# Reading a nanobody interface on serine O-acetyltransferase

A proline sitting in a surface loop is the most distinctive residue of this site, a rigid, nonpolar ring near a strand that carries a glutamate, a leucine and a histidine. The target is serine O-acetyltransferase from Actinomycetes, possibly just one domain of it, and the binder is a nanobody. Every structure and outcome here is a computer prediction, with no experimental check behind it.

Target sequence: MTRPGLLATTLMRLQAHLNEGGAVRAAAVTRSVNSALTGADFIPGSVIGKSLLISHPNGIVVGRGTRIGDRAVLLQHVTLGELHADGAGPHAYPVLGDDVVIGAGACVLGGIRLGDGARVGANAVLTQDVPDGGLAVGVPARVIPAVVRVDARSGENVR

Starting nanobody: QVQLVESGGGSVQAGGSLRLSCAASGSTSSIIIMGWYRQAPGKQRELVAAILSSGSTKYADFVKGRFTISRDNAKNTVYLQMNSLKPEDTAVYYCKALLANRADKSRLYDYWGQGTQVTVSS

Here is the predicted structure of the unmutated complex.
Amino acid sequence: MTRPGLLATTLMRLQAHLNEGGAVRAAAVTRSVNSALTGADFIPGSVIGKSLLISHPNGIVVGRGTRIGDRAVLLQHVTLGELHADGAGPHAYPVLGDDVVIGAGACVLGGIRLGDGARVGANAVLTQDVPDGGLAVGVPARVIPAVVRVDARSGENVR
Amino acid sequence: QVQLVESGGGSVQAGGSLRLSCAASGSTSSIIIMGWYRQAPGKQRELVAAILSSGSTKYADFVKGRFTISRDNAKNTVYLQMNSLKPEDTAVYYCKALLANRADKSRLYDYWGQGTQVTVSS
């Protein structure tokens, strides 16, 4: 974890703590300081699990309804947000599982679900669900499911 | 709000060239990606080319070096230079832009142009 990435996540956690305690103005200042110092913007209302890793925080935007599990990796210039086609549509934000990796410059948009271990390629524009372990690449993104594996304990195929 | 105005379509003989233009007006400082899609009758709309705000470009496989996307930032205009045109390139070509809201960059909008017809005669 680099110093800028550590600063971005530390300030994000402080912001969340202040909001939970009702210190809304202090949280807003913390958000503004984080944006000015690191370039990352965590909009109030997002919920992010433990051990978020950010190496290069500049240009990262996490929208207000976004949910992220544990151990996510967000590269620079990632946008997790909502998409309005022709100015219409509900305010919906992505829900990301555990161990997801979002490549530099990717946009993950709308009320879509990314399963555990999903990966999004650099500069992808993703507007559809990604299954556990799946890969999304391109503009517009296409989704490649995870390689099927057999769980040695159960004998079941895992996707 | 952004408006996309397309121009440059028309009819041409196989082997010929056309240059499509898409001018974006309105609040354009938040444009993430601009590009071109096409739709032939009975087919799905497909990406032709896109250019990111960084200047990086992406082309569909069928382009095979025949088309070039470029951007004039001063005019907020994206061009598609189409060379060595084939009858299978006949389609309606649409400009598309993905923008972020200035006040809340987690809010993104798709805008489409009206489409311009390209017809390539054999």
């Amino acid at each position: 974890m680099t110093r800028p990435g550590l600063l971005a996540t530390t300030l994000m956690r402080l912001q969340a703590h202040l909001n939970e305690g009702g210190a809304v103005r202090a949280a807003a200042v913390t958000r503004s300081v984080n944006s000015a110092l690191t370039g990352a913007d965590f909009i109030p209302g997002s919920v992010i699990g433990k051990s978020l890793l950010i190496s290069h925080p500049n240009g990262i935007v996490v929208g207000r309804g976004t949910r992220i599990g544990d151990r996510a990796v967000l590269l620079q210039h990632v946008t997790l947000g909502e998409l309005h086609a022709d100015g219409a549509g509900p305010h919906a934000y992505p829900v990301l599982g555990d161990d997801v990796v979002i490549g530099a410059g990717a946009c993950v948009l709308g009320g879509i679900r990314l399963g555990d271990g999903a990966r999004v390629g650099a500069n992808a524009v993703l507007t559809q669900d990604v299954p556990d372990g799946g890969l999304a690449v391109g503009v517009p993104a296409r989704v490649i499911p995870a390689v099927v594996r057999v769980d040695a304990r159960s004998g079941e195929n895992v996707r | 709000q952004v408006q996309l105005v397309e121009s440059g379509g028309g009819s041409v003989q196989a082997g010929g060239s056309l240059r499509l233009s898409c001018a974006a007006s309105g609040s354009t400082s938040s444009i993430i990606i601009m590009g071109w899609y096409r739709q032939a009758p009975g087919k799905q709309r497909e990406l032709v080319a896109a250019i990111l705000s960084s200047g990086s470009t992406k082309y569909a496989d069928f382009v095979k070096g025949r088309f070039t996307i470029s951007r004039d930032n001063a005019k907020n205009t994206v061009y598609l230079q189409m060379n060595s045109l084939k009858p299978e390139d006949t389609a309606v070509y649409y400009c598309k832009a993905l923008l972020a809201n200035r006040a809340d960059k987690s809010r993104l909008y798709d805008y489409w142009g009206q489409g311009t017809q390209v017809t390539v005669s054999s």

Numbering is sequential along each chain and follows no antibody scheme. At the start, the binder's CDR3 forms backbone hydrogen bonds with target E82 and H84, while binder framework residues Y37 and L47 rest against the proline, target P140. Each design is built on the baseline, meaning the best design so far, and compared with it.

## 1. L52I and D110K

With L52I in CDR2 and D110K in CDR3, computed binding goes down. Isoleucine keeps the leucine's contact with target N123. Lysine retains the backbone hydrogen bond to target H84 and adds one to D86, but gives up the contact with L83. That loss may matter, though the two replacements cannot be judged separately.

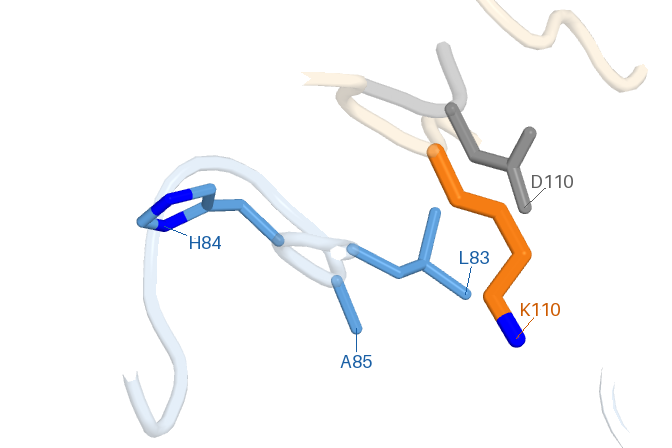
D110K near target L83, H84 and A85, with the old side chain in gray, the new one in orange and target residues in blue. Only one of the repeated predictions is pictured each time, with dashes for its possible hydrogen bonds; the text counts only contacts that most of the models share.

## 2. R107A

Replacing CDR3's R107 with alanine sends computed binding sharply down. The arginine lies against target E82 and forms a salt bridge with it. Alanine has neither the reach nor the charge for that, and the variant cannot be placed reliably on the target, which suggests that the pairing anchors the loop.

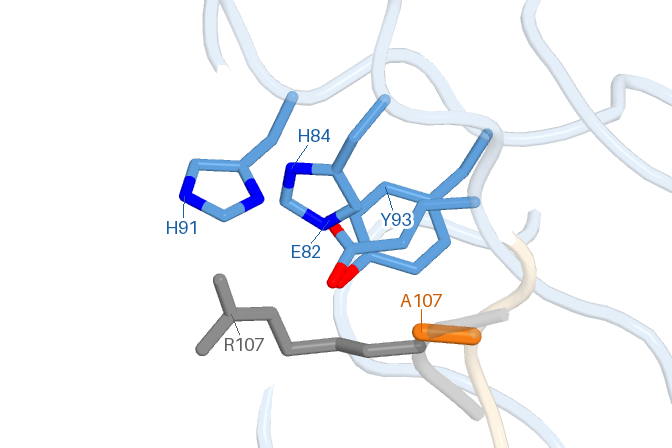
R107A with target E82, H84, H91 and Y93.

## 3. I33T and L108R

I33T in CDR1 and L108R in CDR3 together bring a large fall in computed binding. In the baseline, binder I33 touches target V139, and binder L108 meets target L109 while its backbone bonds to E82 and H84. The variant has no dependable binding position. Both replacements put polar groups against hydrophobic partners, so either could be responsible.

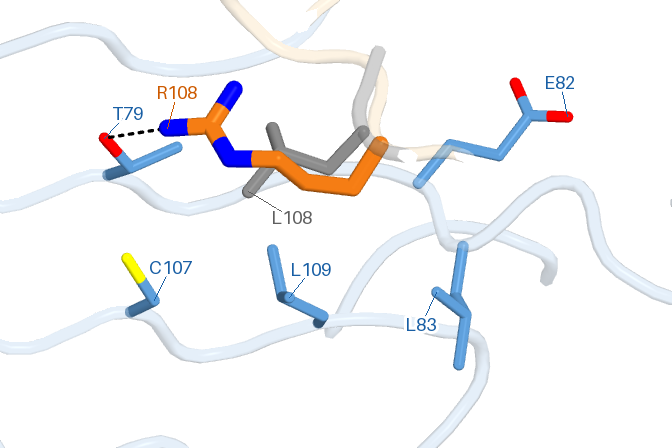
L108R with target T79, E82, L83, C107 and L109.

## 4. D104N

With D104N in CDR3, computed binding goes down steeply. The aspartate only grazes target I43 and Y93, yet swapping it for its neutral amide leaves the binder's placement uncertain. Such faint contacts do not explain the result. The carboxylate might help shape the loop itself.

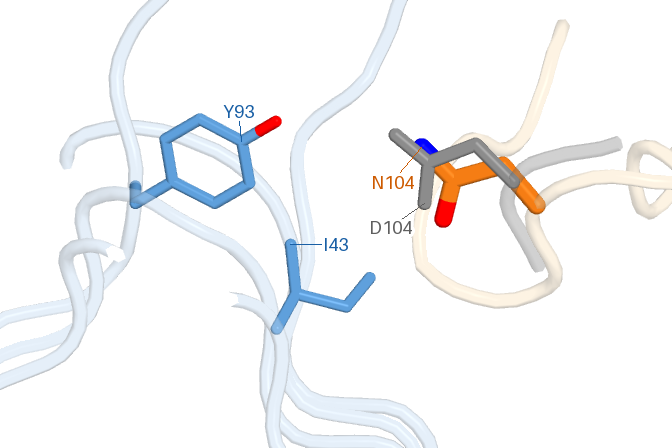
D104N beside target I43 and Y93.

## 5. L98F and D104Q

Pairing L98F with D104Q, both in CDR3, takes computed binding a long way down. The binder adopts a different pose, in which F98 meets target P140 instead of the leucine's partners, target L109 and V125. Q104 makes no lasting contact. Removing the aspartate again accompanies a disturbed pose, although the bulkier ring may contribute.

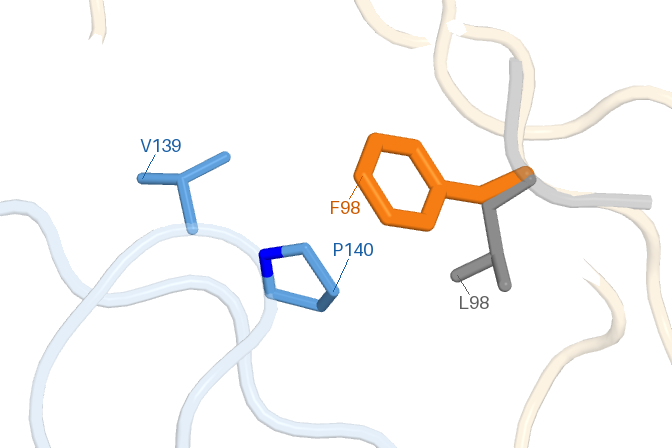
L98F with target V139 and P140, the old binder overlaid on the new pose.

## 6. S106L

S106L in CDR3 makes computed binding drop heavily. The serine's backbone hydrogen-bonds to that of target E82, and with leucine no trustworthy pose emerges. Leucine has the same backbone groups, so a plausible reading is that a larger side chain prevents the close approach this bond needs.

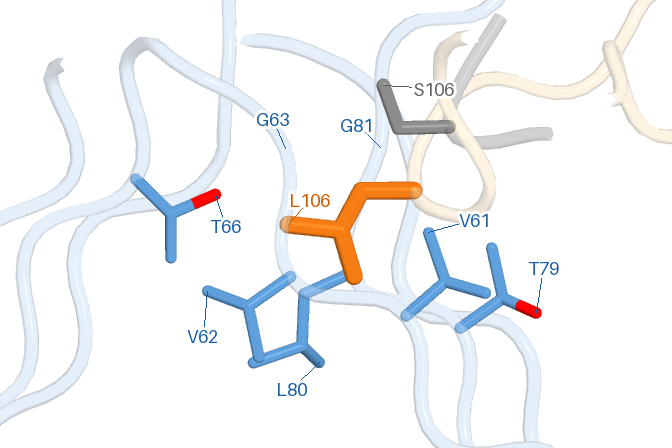
S106L with target V61, G63, T79 and G81, the variant overlaid on the earlier design's pose.

## 7. L108Y and D110R

With L108Y and D110R in CDR3, computed binding goes up. Tyrosine preserves the backbone bonds to target E82 and H84 and the contact with target L109. Arginine keeps the contact with target L83 and the bond to H84, and adds a backbone bond to D86. A broader ring and the removal of negative charge near acidic D86 could both help, but neither is isolated.

Elsewhere, binder I33 gains target V125 as binder L98 loosens from it, binder A50 reaches target P140, and binder L52 trades target N123 for V139. Both replacements join the baseline.

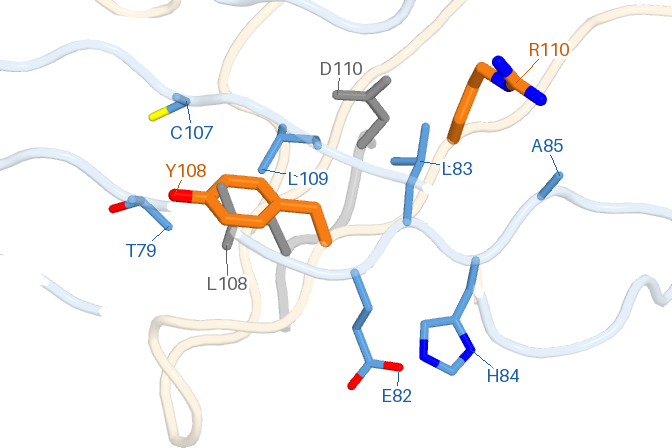
L108Y and D110R with target E82, L83, H84, A85 and L109.

## 8. S106D

Putting aspartate in place of CDR3's S106 drives computed binding far down. The backbone bond to target E82 disappears, the pose shifts, and binder Y111 loses its contact with target D86. Charge repulsion from E82 is possible, but since leucine also does badly here, limited room is the simpler inference.

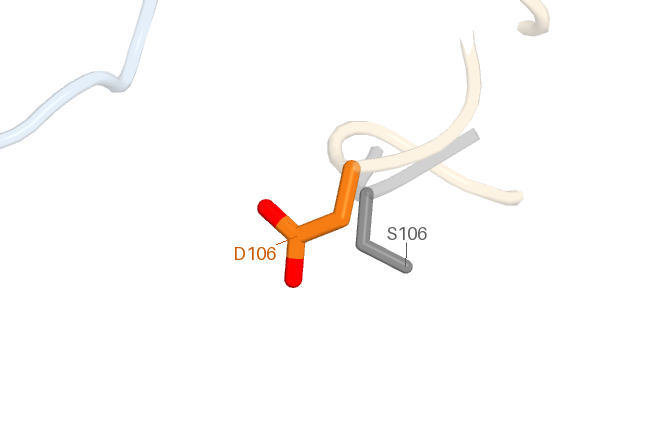
S106D with the old binder overlaid on the new pose and no target residue near enough to be drawn.

## 9. K58R

For K58R in CDR2, computed binding goes up. Lysine merely brushes target G138 and V139, whereas arginine hydrogen-bonds to the backbone of P140. Its flat guanidinium group is well suited to donating to a backbone carbonyl, and that apparently outweighs sitting near the positive charge of target R142. R58 is carried forward in the baseline.

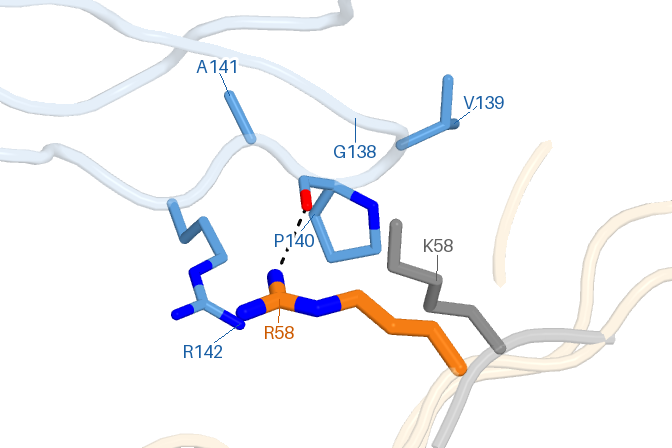
K58R beside the target stretch from G138 to R142.

## 10. L98W

L98W in CDR3 pulls computed binding down by a wide margin. The baseline's leucine is in light contact with target L83, L109 and V125, while tryptophan lies against P140. The large indole may not fit the space that leucine occupies, even though its surroundings are hydrophobic.

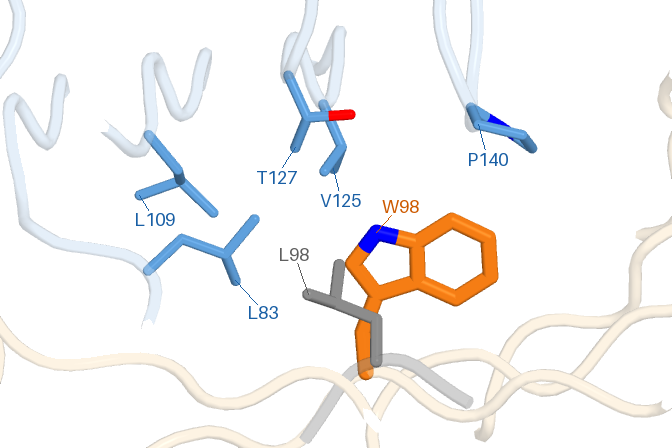
L98W with target L83, L109, V125, T127 and P140.

## 11. R58Q and K105N

Combining R58Q in CDR2 with K105N in CDR3 sends computed binding down markedly. Glutamine bonds to the backbone of target V139 in place of P140. Asparagine, shorter than lysine, only skims target V61 and T79, where lysine sits firmly against V61. Each replacement also removes a positive charge, and their effects cannot be untangled.

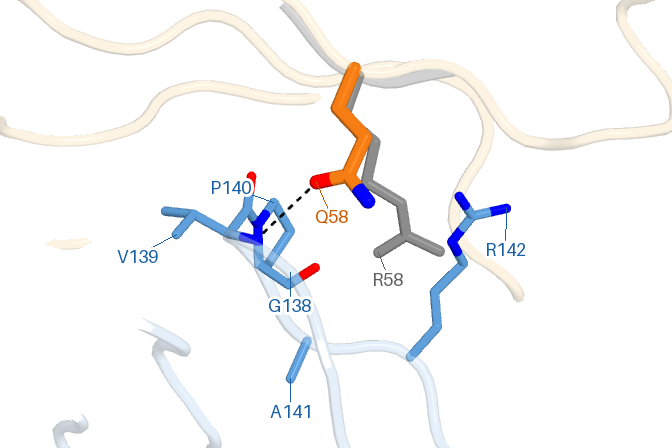
R58Q with target G138, V139, P140, A141 and R142.

## 12. R58L and R110N

R58L in CDR2 plus R110N in CDR3 gives a steep decline in computed binding. Leucine touches target P140, but its side chain cannot hydrogen-bond. Asparagine keeps the contact with target L83 and the backbone bonds to H84 and D86, even adding one to G87. This makes the loss of R58 the likelier cause, without proving it.

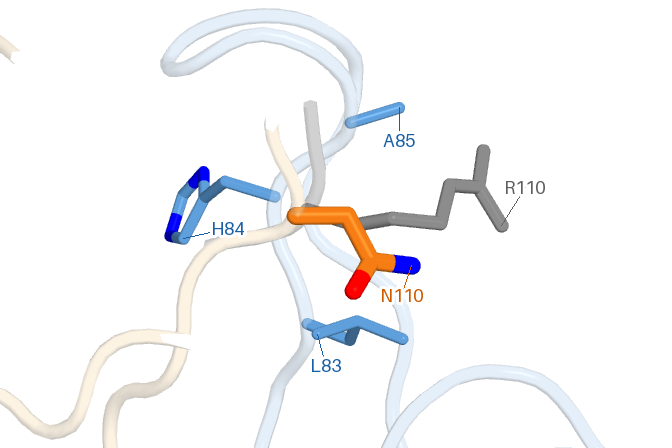
R110N with target L83, H84 and A85.

## 13. L98F

With L98F alone in CDR3, computed binding goes down. Yet phenylalanine makes fuller contact than leucine, reaching target L83, L109, V125 and T127. Binder R110 gains a salt bridge to target D86, binder W112 bonds to the same residue, and binder R107 is no longer near the like-charged target R64. These apparent gains do not account for the outcome, but every aromatic variant tried at binder position 98 falls below its baseline.

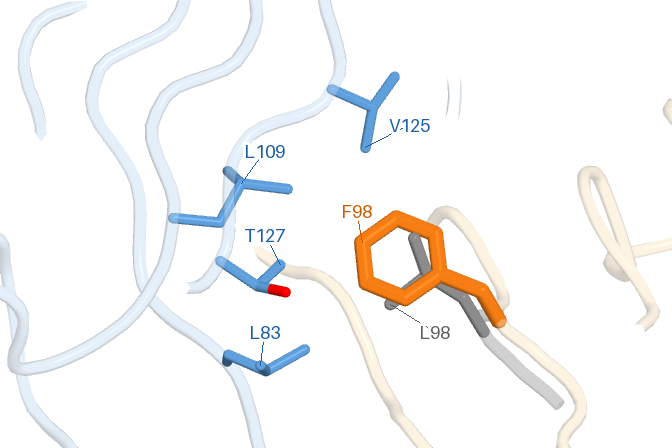
L98F with target L83, L109, V125 and T127.

## 14. R110Y

R110Y in CDR3 leaves computed binding about level. Tyrosine maintains the backbone bonds to target H84 and D86 and lies against both L83 and A85, while binder R107 again loses its proximity to target R64. A positive charge therefore seems unnecessary at binder position 110. The baseline keeps its arginine.

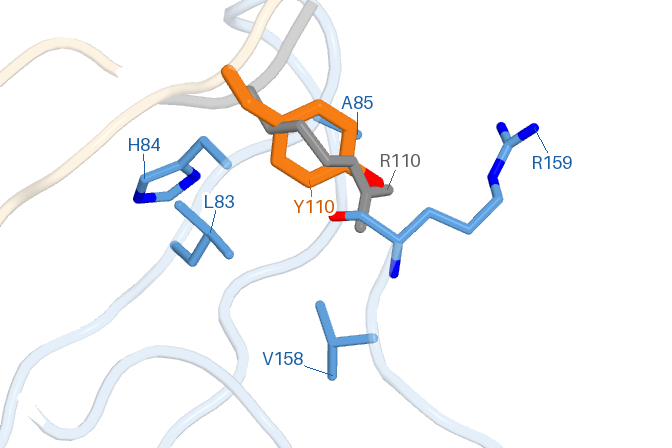
R110Y with target L83, H84, A85, V158 and R159.

## 15. Y108M and R110D

When Y108M and R110D are made together in CDR3, computed binding goes down a great deal. Both residues keep their backbone bonds, methionine still meets target L109, and aspartate still meets L83. Binder R107 also sheds its closeness to target R64, so the contacts offer little explanation. Losing the ring or restoring an acid near target D86 could be the cost.

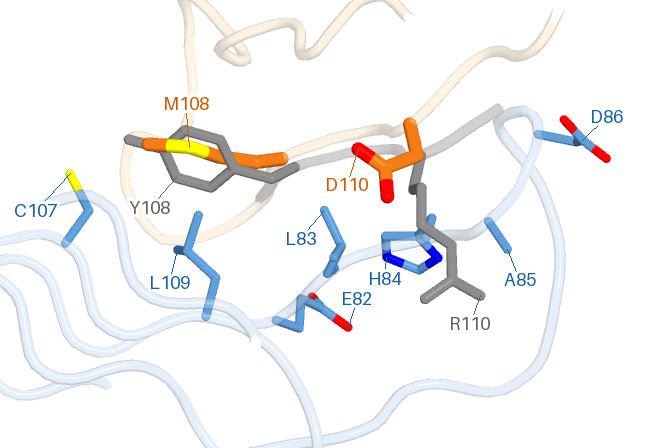
Y108M and R110D with target E82, L83, H84, D86 and L109.

## 16. I33L and Y109Q

With I33L in CDR1 and Y109Q in CDR3, computed binding moves down. Leucine contacts target P140 instead of V125 and V139. Glutamine makes only glancing contact with target L83, H84 and G87, whereas tyrosine rests against H84. Either the altered branching or the missing ring may loosen the fit.

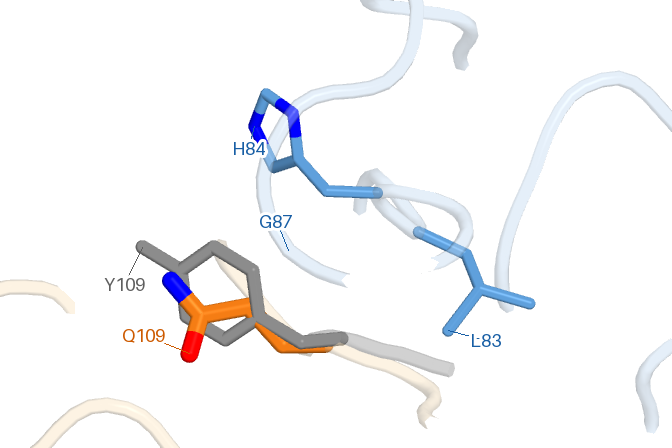
Y109Q with target L83, H84 and G87.

## What this target wants from a binder

The best design overall is design 9, which carries K58R, L108Y and D110R. Its computed binding is above that of the start, and its interface is predicted with moderate confidence.

Final nanobody: QVQLVESGGGSVQAGGSLRLSCAASGSTSSIIIMGWYRQAPGKQRELVAAILSSGSTRYADFVKGRFTISRDNAKNTVYLQMNSLKPEDTAVYYCKALLANRADKSRYYRYWGQGTQVTVSS

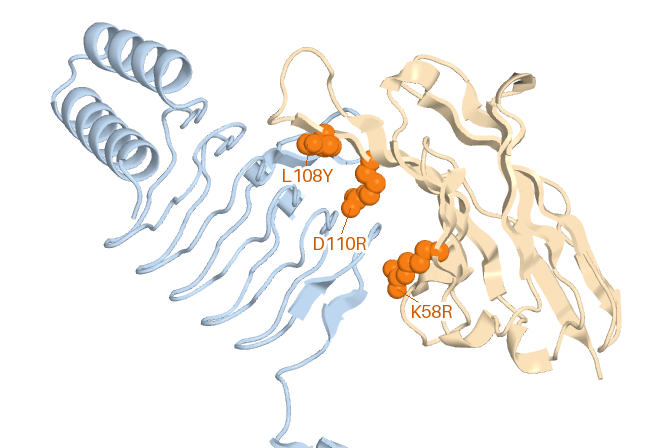
The whole final complex, with the target in pale blue, the binder in pale orange and side chains that differ from the start as orange spheres.

The predictions favor a CDR3 whose backbone pairs with target E82, H84 and D86 through binder positions 106, 108 and 110. They favor a small serine at 106, arginine at 107 for the salt bridge to target E82, and arginine or tyrosine at 110 against target L83. Binder Y108 on target L109, binder Y109 on target H84 and binder K105 on target V61 also look worth keeping, though each is tested only in combination.

Around the proline loop, the favored arrangement has binder R58 bonding to the backbone of target P140. Hydrophobic binder residues I33, L47, A50 and L52 cover target V125, V139 and P140, and binder D61 forms a salt bridge with target R142.

The modelled outcomes argue against aromatic rings at binder position 98, leucine or aspartate at 106, and removing R107 or the inconspicuous D104. Extra contacts alone are a poor guide to predicted binding at this site.